Side-chain substitutions in an antibody Fv directed at a DUF1653 domain

The starting design is an antibody Fv of 225 residues that has no well-defined position on its target, a DUF1653 domain-containing protein from Bacillota. All structures and effects on binding described here are computed rather than measured. Binder residues are marked HC (heavy chain) or LC (light chain), and numbering runs sequentially along each chain, without an antibody numbering scheme.

Target sequence: MDRELPRQDEIWRHFKNKLYRIVAIAQHTETGEQLVVYQAMYGDGGTYARPLDMFMSEVDRDKYPEVEQEYRFVRVE

Starting design: VH: QVQLQESGPGLVKPSQTLSLTCSFSGFSLSTSILGVGWIRQPSGKGLEWLAYIDDDDEKDYNPSLKSRLTISKDTSKNQVSLKITSVTAADTAVYFCARETSSNFDYWGQGTLVTVSS VL: DIQMTQSTSSLSASVGDRVTITCRASQRIFNDVAWYQQKPGKAVKLLIYYNKKLQSGVPSRFSGSGSGTDYTLTISSLQQEDFATYFCQQYFNGLFTFGQGTKLEIK

Structure prediction before any mutation:
Amino acid sequence: MDRELPRQDEIWRHFKNKLYRIVAIAQHTETGEQLVVYQAMYGDGGTYARPLDMFMSEVDRDKYPEVEQEYRFVRVE
Amino acid sequence: QVQLQESGPGLVKPSQTLSLTCSFSGFSLSTSILGVGWIRQPSGKGLEWLAYIDDDDEKDYNPSLKSRLTISKDTSKNQVSLKITSVTAADTAVYFCARETSSNFDYWGQGTLVTVSS
Amino acid sequence: DIQMTQSTSSLSASVGDRVTITCRASQRIFNDVAWYQQKPGKAVKLLIYYNKKLQSGVPSRFSGSGSGTDYTLTISSLQQEDFATYFCQQYFNGLFTFGQGTKLEIK
Repeated sequence: MDRELPRQDEIWRHFKNKLYRIVAIAQHTETGEQLVVYQAMYGDGGTYARPLDMFMSEVDRDKYPEVEQEYRFVRVE
Repeated sequence: QVQLQESGPGLVKPSQTLSLTCSFSGFSLSTSILGVGWIRQPSGKGLEWLAYIDDDDEKDYNPSLKSRLTISKDTSKNQVSLKITSVTAADTAVYFCARETSSNFDYWGQGTLVTVSS
Repeated sequence: DIQMTQSTSSLSASVGDRVTITCRASQRIFNDVAWYQQKPGKAVKLLIYYNKKLQSGVPSRFSGSGSGTDYTLTISSLQQEDFATYFCQQYFNGLFTFGQGTKLEIK
């Protein structure tokens, strides 16, 4: 089942229960790679960019076998 | 069975550093999504969160106290430590450690009283 | 900086009563609310997490509800052992804030 891509202003939850607001999907001008740009919500974790494939990837089940969330980030709103 | 136990000095003089240790069993910070946090309660008052450290060594501190707090862990000993510098009478409280499960504290120690007095 | 306010500091009720304790966040939060029970001289006990989820081993007479800024803990039929102080707690991106507590006294 394909997941919908992040869109501006959506709220996404990391599997460790941290919330982030999506700023944009940007293209890296030198590599052509798509990056998800996101911002830690309130209390200022800063602004981050992560390759789209990595942002959309599954939780490492070998390291975190107890995690119920299938993906590292899931949309909340 | 999950258990946590606090240990501390009982009495600390003003301006000194308060050192606390949380020893726990029944879980580990090496291979799980768990953390350990510190919460304090002055006599007759409410709960105040101080700091937290997780399995990935990510740390968060109460912003009002951050400049005085240091949290650390020794995963091999199943211990988490908290230091509070420059203590005053306002730091007199019962100190709890508790296991954190991503947004809440599901198991708590019994607490240890620390009195700051000259 | 998110504040949690429990406007009622003390509440008296009888065994069998329905009791509601309210907690207000200073801004909208996303249902990351927990409720705790503390009895004098005892370790704190988690009752409810993620607003509505009952912790294992907690009686079903406890429930959580609410959204946005207003959250409640309900005890549907008060029992003798429910005499305690109750705290709400919010979580937002690594920061925890507790309400001031509501002491529940049994008549």

Step 1. The binder carrying LC Tyr91Thr is predicted to match the starting design in binding the target. A large aromatic side chain in CDR-L3 gives way to a small hydroxyl-bearing one, but neither version can be placed reliably, so there are no contacts to compare. The starting design is retained.

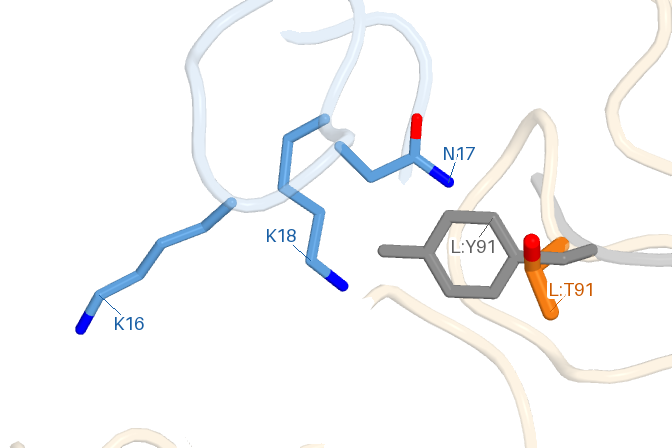
LC Tyr91Thr near target Lys16, Asn17 and Lys18, with the old side chain in gray, the new one in orange and target residues in blue. Dashes in these pictures mark polar contacts in a single prediction; some don't hold up in repeat predictions, and the text doesn't count them.

Step 2. With HC Asp55Phe, the modelled association with the target seems to deteriorate. CDR-H2 exchanges a negative charge for a hydrophobic ring. The lost charge may matter, but the binding geometry is uncertain before and after. The substitution is discarded.

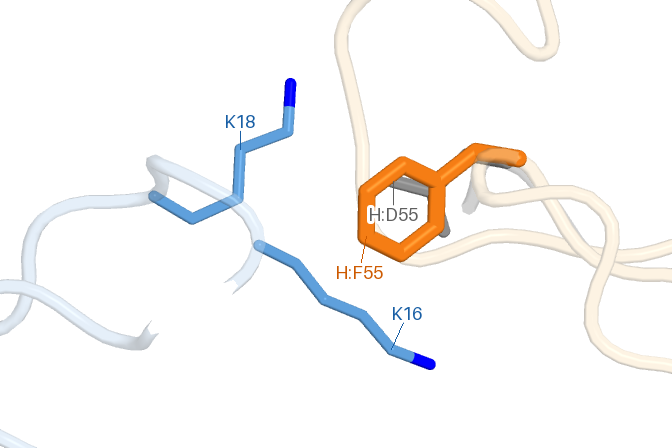
HC Asp55Phe near target Lys16 and Lys18, with the old binder laid onto the new pose.

Step 3. With the starting design as the baseline, the combination of HC Asp54Tyr, HC Asp55Glu, HC Ser103Asp and LC Arg28Glu lowers predicted affinity. Charge is redistributed across CDR-H2, CDR-H3 and CDR-L1, yet the binder still finds no settled position, and contacts cannot explain the decline. None of these substitutions is kept.

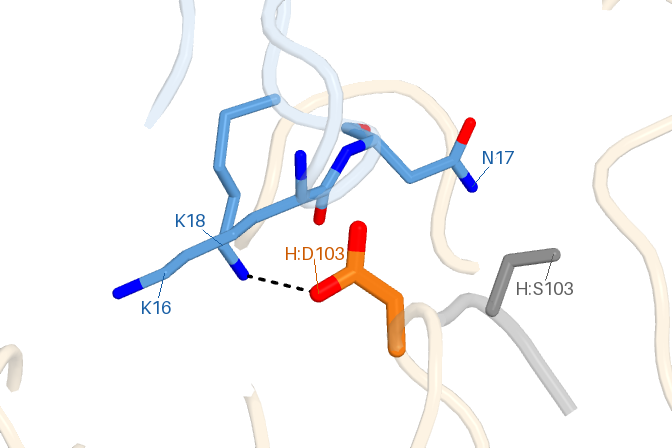
HC Ser103Asp near target Lys16, Asn17 and Lys18.

Step 4. After HC Thr31Asn, HC Ile33Ala, HC Asn104Lys and LC Phe30Tyr, predicted binding is tentatively improved. The binder now adopts a defined position. In CDR-H1, HC Asn31 rests against target Lys63, and HC Ala33 against target Phe15 and Tyr64. In CDR-L1, LC Tyr30 lies on the target's strand residues Leu19 and Glu77, while HC Lys104 in CDR-H3 makes no lasting contact. A small alanine may let the target's aromatic rings approach more closely, and tyrosine suits a partly hydrophobic, partly charged surface, but the contributions cannot be separated. This variant becomes the best design so far.

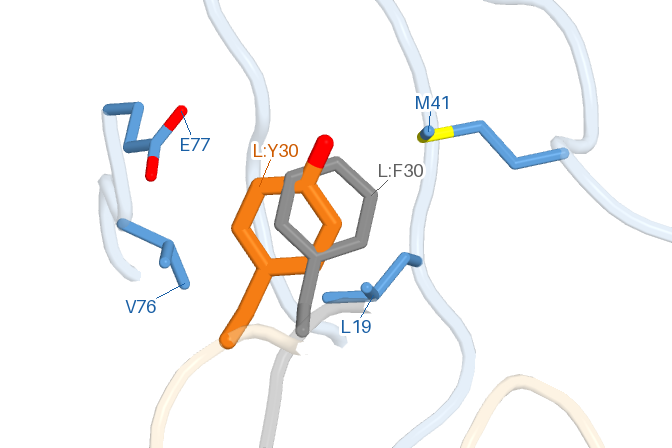
LC Phe30Tyr with target Leu19, Met41, Val76 and Glu77.

Step 5. The binding prediction for LC Arg28Lys is a gain over the best design so far. Both side chains form a salt bridge from CDR-L1 to target Glu77, so the local contact does not explain the difference. Elsewhere, HC Asp54 acquires a salt bridge to target Lys16, which suggests an indirect benefit from a small adjustment of the interface. The substitution is carried forward.

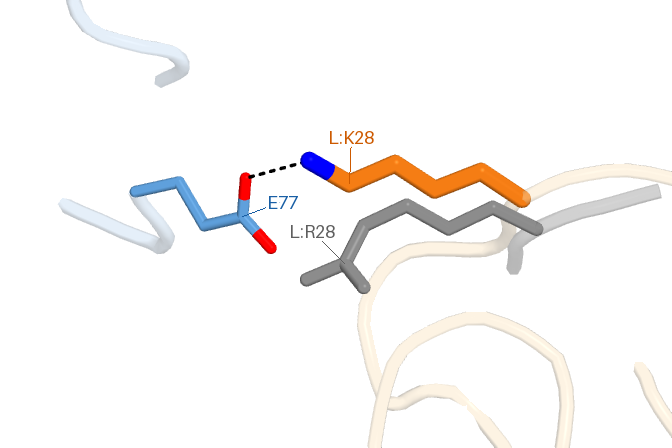
LC Arg28Lys with target Glu77.

Step 6. The binder bearing LC Asn93Ser is predicted to underperform the best design so far. The CDR-L3 asparagine hydrogen-bonds to the backbone of target Leu19 and Met41 and leans on target Tyr42, whereas serine only grazes Leu19, probably because it is too short. LC Tyr30 also loses its packing against target Leu19 and Met41, as does LC Tyr50 against target Arg13. New polar contacts with target Arg13, Phe15 and Asn17 apparently fail to compensate, and LC Asn93 stays.

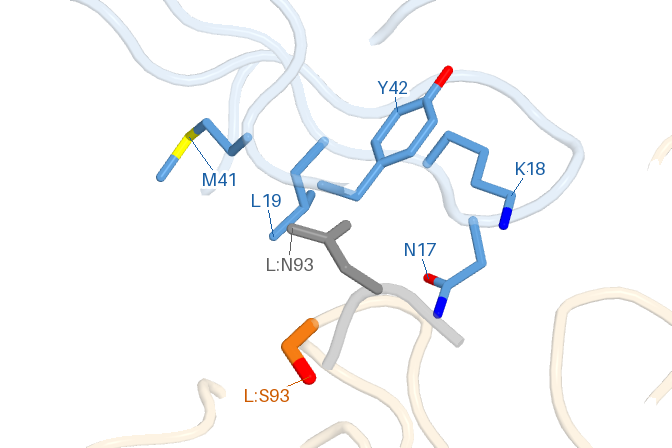
LC Asn93Ser with target Leu19, Met41, Tyr42 and neighbouring residues.

Step 7. This step gives a binder carrying HC Ser102Gln, HC Ser103His, LC Tyr30Asn and LC Phe92Val, which falls far below the best design so far in computed binding. Beforehand, the backbone of HC Ser102 and the side chain of HC Ser103 hydrogen-bond to target Asn17. LC Tyr30 covers target Ile11, Leu19, Met41 and Glu77, and LC Phe92 also meets Leu19. Afterwards the binder can no longer be placed reliably. Crowding in CDR-H3 and the loss of aromatic surface from the light chain are both plausible causes. The set is rejected.

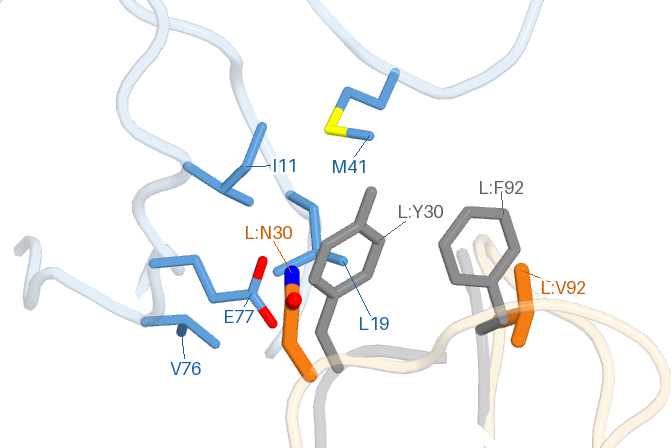
LC Tyr30Asn and LC Phe92Val near target Ile11, Leu19, Met41 and Glu77, with the variant laid onto the earlier design's pose.

Step 8. With HC Asp56Glu, HC Thr101Leu, HC Ser103Gly and LC Asp32Thr, the modelled association seems to improve. HC Glu56 preserves the salt bridge to target Lys16, and the larger HC Leu101 packs against target Glu66, which threonine scarcely reached. HC Gly103 gives up the hydrogen bond to target Asn17, but neighbouring HC Ser102 gains one to the backbone of target Phe15, perhaps because glycine lets the loop adjust. LC Thr32 has no persistent contact, where aspartate brushed target Asn17. The gain cannot be assigned to one substitution, and it comes although LC Lys28 loses its salt bridge and HC Asp106 approaches the like-charged target Glu66. All four substitutions are adopted.

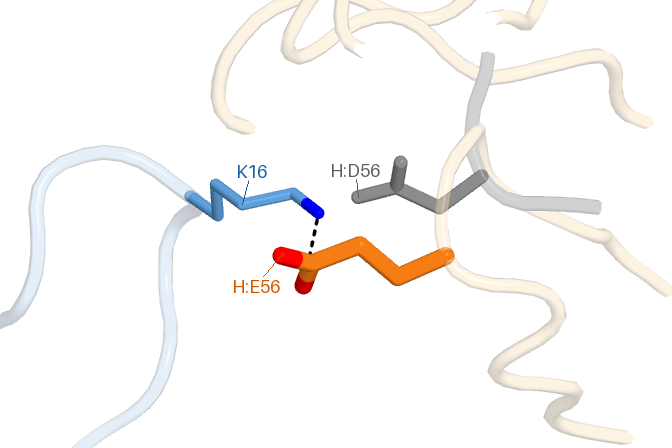
HC Asp56Glu with target Lys16.

Step 9. Relative to the best design so far, LC Gln55Tyr keeps predicted affinity at about baseline. Neither side chain at this CDR-L2 position engages the target consistently, which probably accounts for the indifference. Glutamine is retained.

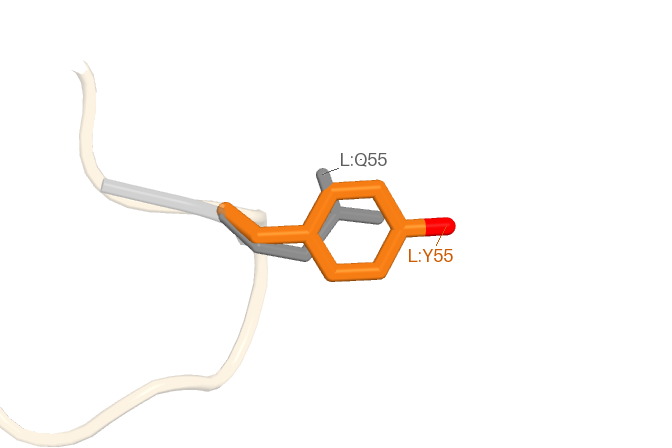
LC Gln55Tyr, with no target residue close enough to be drawn.

Step 10. After HC Ala33Tyr, HC Glu56Asp, HC Gly103Gln and LC Tyr91Phe, predicted binding appears greatly reduced. HC Tyr33 keeps alanine's contacts with target Phe15 and Tyr64 and extends to Lys16, while HC Gln103 presses against target Asn17 and Lys18. The binder shifts, however. HC positions 55 and 56 lose their salt bridges to target Lys16, HC Asp60 loses its bridge to target Lys18, and LC position 91 loses its backbone hydrogen bond to target Asn17. Since HC Asp56 reached target Lys16 in an earlier design, the added bulk may be more to blame than the shorter acid. The set is discarded.

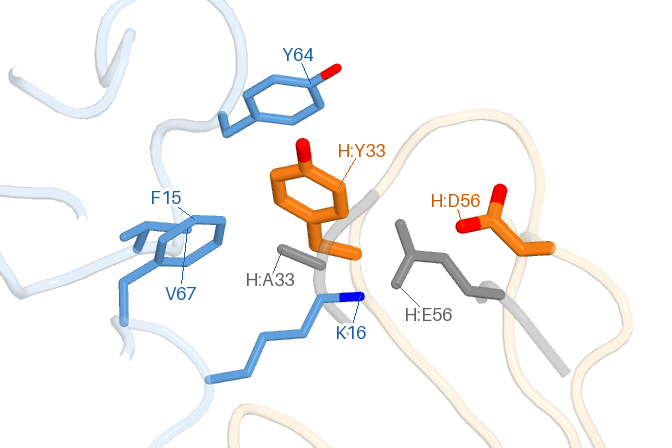
HC Ala33Tyr and HC Glu56Asp with target Phe15, Lys16, Tyr64 and Val67.

Step 11. The binding prediction for LC Tyr91Thr, now made on the design from step 8, is a gain. Threonine keeps the backbone hydrogen bond to target Asn17 and adds one through its hydroxyl, which lies much nearer the main chain than that of tyrosine. Packing also develops between LC Tyr30 and target Ile11, LC Thr32 and target Leu19, and LC Tyr50 and target Arg13, and HC Asp106 no longer sits close to target Glu66. These changes appear to outweigh the loss of LC Tyr30's contact with target Val76 and of the salt bridge from LC Lys53 to target Glu68. The same substitution is neutral in step 1, so its value probably depends on an established interface. It is carried forward.

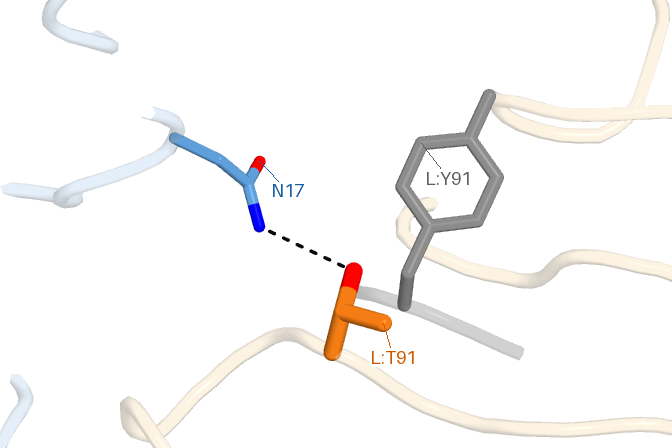
LC Tyr91Thr with target Asn17.

Step 12. The binder bearing HC Gly103Thr, LC Lys28Arg, LC Tyr30Asn and LC Thr91Ser is expected to bind far more weakly than the best design so far. LC Asn30 only skims the surface where tyrosine packed against target Ile11 and Glu77, and LC Ser91 lacks threonine's hydrogen bonds to target Asn17. LC Arg28 loses even lysine's faint contact with target Glu77. HC Thr103 does hydrogen-bond to target Asn17, which glycine hardly touched, but the light-chain losses seem to dominate. Nothing is kept.

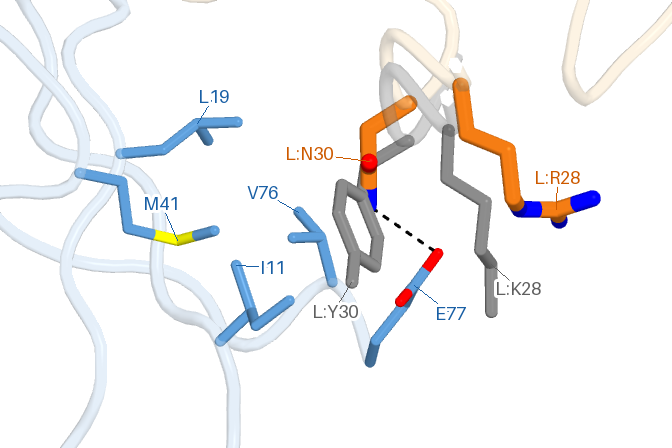
LC Tyr30Asn and LC Lys28Arg with target Ile11, Leu19, Met41, Val76 and Glu77.

Step 13. The binder carrying HC Leu34Asn roughly matches the best design so far in computed binding. The CDR-H1 leucine has no stable contact, and asparagine only brushes target Glu66, consistent with a peripheral position. LC Lys28 regains its salt bridge to target Glu77 and LC Tyr30 its contact with target Met41, without evident benefit. Leucine remains.

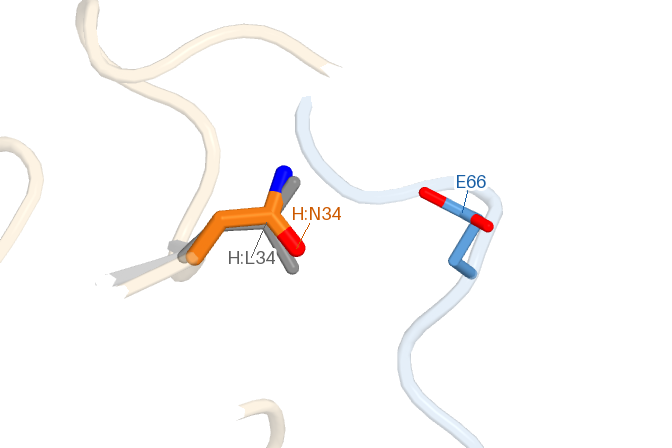
HC Leu34Asn with target Glu66.

Step 14. With HC Asp54Thr, HC Gly103His, LC Tyr30Asn and LC Phe92Tyr, the modelled association seems to deteriorate sharply. The variant has no dependable binding geometry. It removes an acid paired with target Lys16 and the ring lying on target Ile11 and Glu77. It also adds bulk beside target Asn17 and a hydroxyl to the ring that met hydrophobic target Leu19 and Met41. Any of these could contribute, and all are rejected.

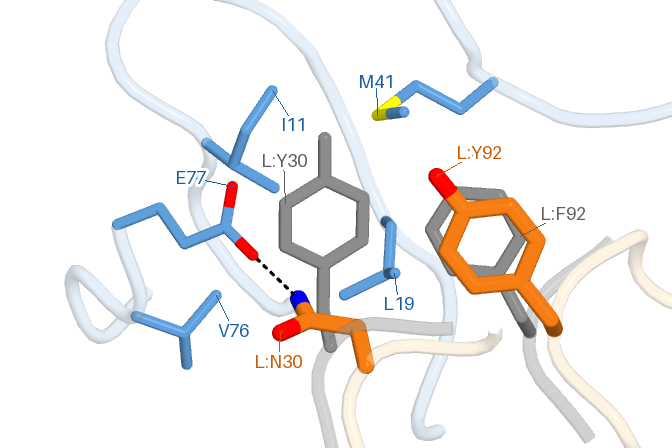
LC Tyr30Asn and LC Phe92Tyr with target Ile11, Leu19, Met41, Val76 and Glu77.

Step 15. With the best design so far as the baseline, HC Asp55Glu lowers predicted affinity. Glutamate retains the salt bridge to target Lys16, and HC Ala33 gains contact with that lysine, but HC Asp54 loses its own bridge to it. The extra methylene probably disturbs the arrangement of acids around the lysine. Together with step 2, this suggests that length matters here as well as charge. Aspartate is retained.

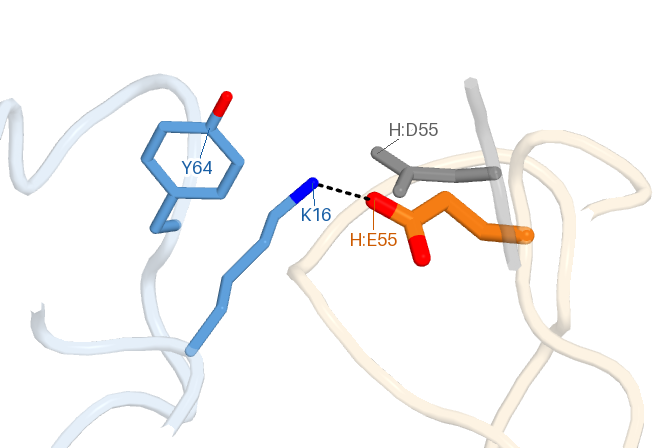
HC Asp55Glu with target Lys16 and Tyr64.

Step 16. After HC Ser32Gly, HC Glu58Arg, LC Tyr49Arg and LC Tyr50Met, predicted binding is tentatively reduced. In the framework, LC Arg49 replaces tyrosine's hydrogen bond and packing at target Glu68 with a salt bridge. LC Met50 still lies against target Arg13, and HC position 32 remains marginal. HC Arg58, however, brings a positive charge close to target Lys16, where glutamate only grazed target Lys18. This repulsion may explain why HC Asp54 loses its salt bridge to target Lys16, although the substitution is not tested alone and LC Thr91 also loses its backbone hydrogen bond to target Asn17. The set is not adopted.

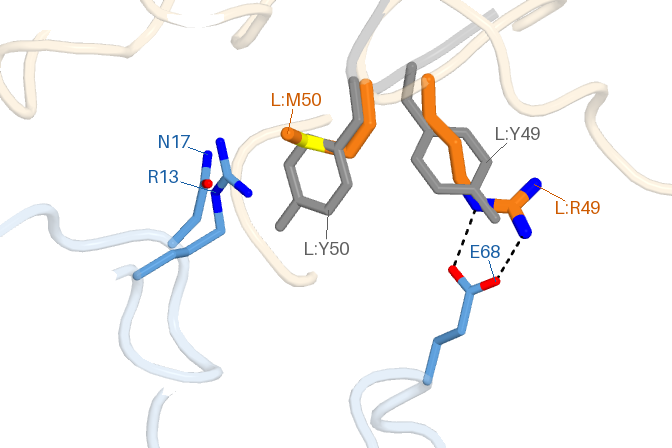
LC Tyr50Met and LC Tyr49Arg with target Arg13, Asn17 and Glu68.

The best design overall is that of step 11, which has a confidently modelled interface and is predicted to bind far better than the starting design. Its HC carries Thr31Asn, Ile33Ala, Asp56Glu, Thr101Leu, Ser103Gly and Asn104Lys, and its LC carries Arg28Lys, Phe30Tyr, Asp32Thr and Tyr91Thr.

Final design: VH: QVQLQESGPGLVKPSQTLSLTCSFSGFSLSNSALGVGWIRQPSGKGLEWLAYIDDEDEKDYNPSLKSRLTISKDTSKNQVSLKITSVTAADTAVYFCARELSGKFDYWGQGTLVTVSS VL: DIQMTQSTSSLSASVGDRVTITCRASQKIYNTVAWYQQKPGKAVKLLIYYNKKLQSGVPSRFSGSGSGTDYTLTISSLQQEDFATYFCQQTFNGLFTFGQGTKLEIK

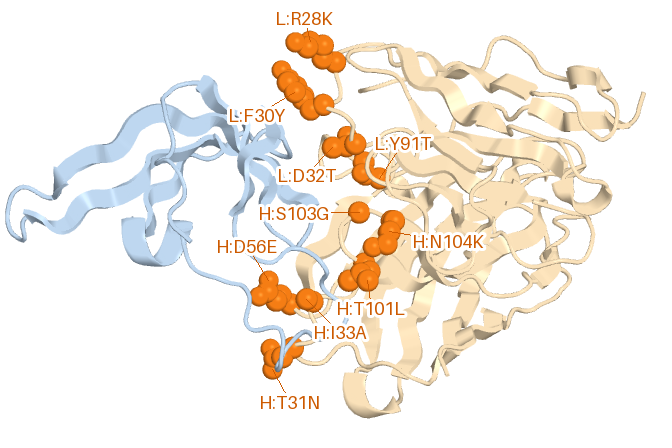
The whole final complex, with the target in pale blue, the binder in pale orange and side chains that differ from the start as orange spheres.

Against this target, the predictions favor an acidic CDR-H2, with HC Asp54, Asp55 and Glu56 gathered around target Lys16 and aspartate preferred at HC position 55. Beside this cluster, the small HC Ala33 fits against target Phe15 and Tyr64. Short hydroxyl-bearing side chains suit the same target loop, with HC Ser102 bonding to the backbone of Phe15 and LC Thr91 to Asn17. Target Glu66 is met by the positive charge of HC Arg99 and the packing of HC Leu101, and target Glu68 by LC Tyr49. Around the target's strands, the favored surface is largely aromatic: LC Tyr30 on Ile11 and Glu77, LC Tyr50 on Arg13, and LC Phe92 on Leu19 and Met41, with LC Thr32 also meeting Leu19. Asparagine is preferred to serine at LC position 93, and lysine to arginine at LC position 28, although neither is a principal contact in the final model.

The predictions argue against lengthening HC Asp55 or making it aromatic, and against shortening LC Asn93. Less certainly, because these changes occur only in combinations, they disfavor positive charge near target Lys16, bulky side chains at HC positions 33 and 103, and removal of the ring at LC position 30. Every variant containing LC Tyr30Asn is predicted to bind far worse than the design from which it is made.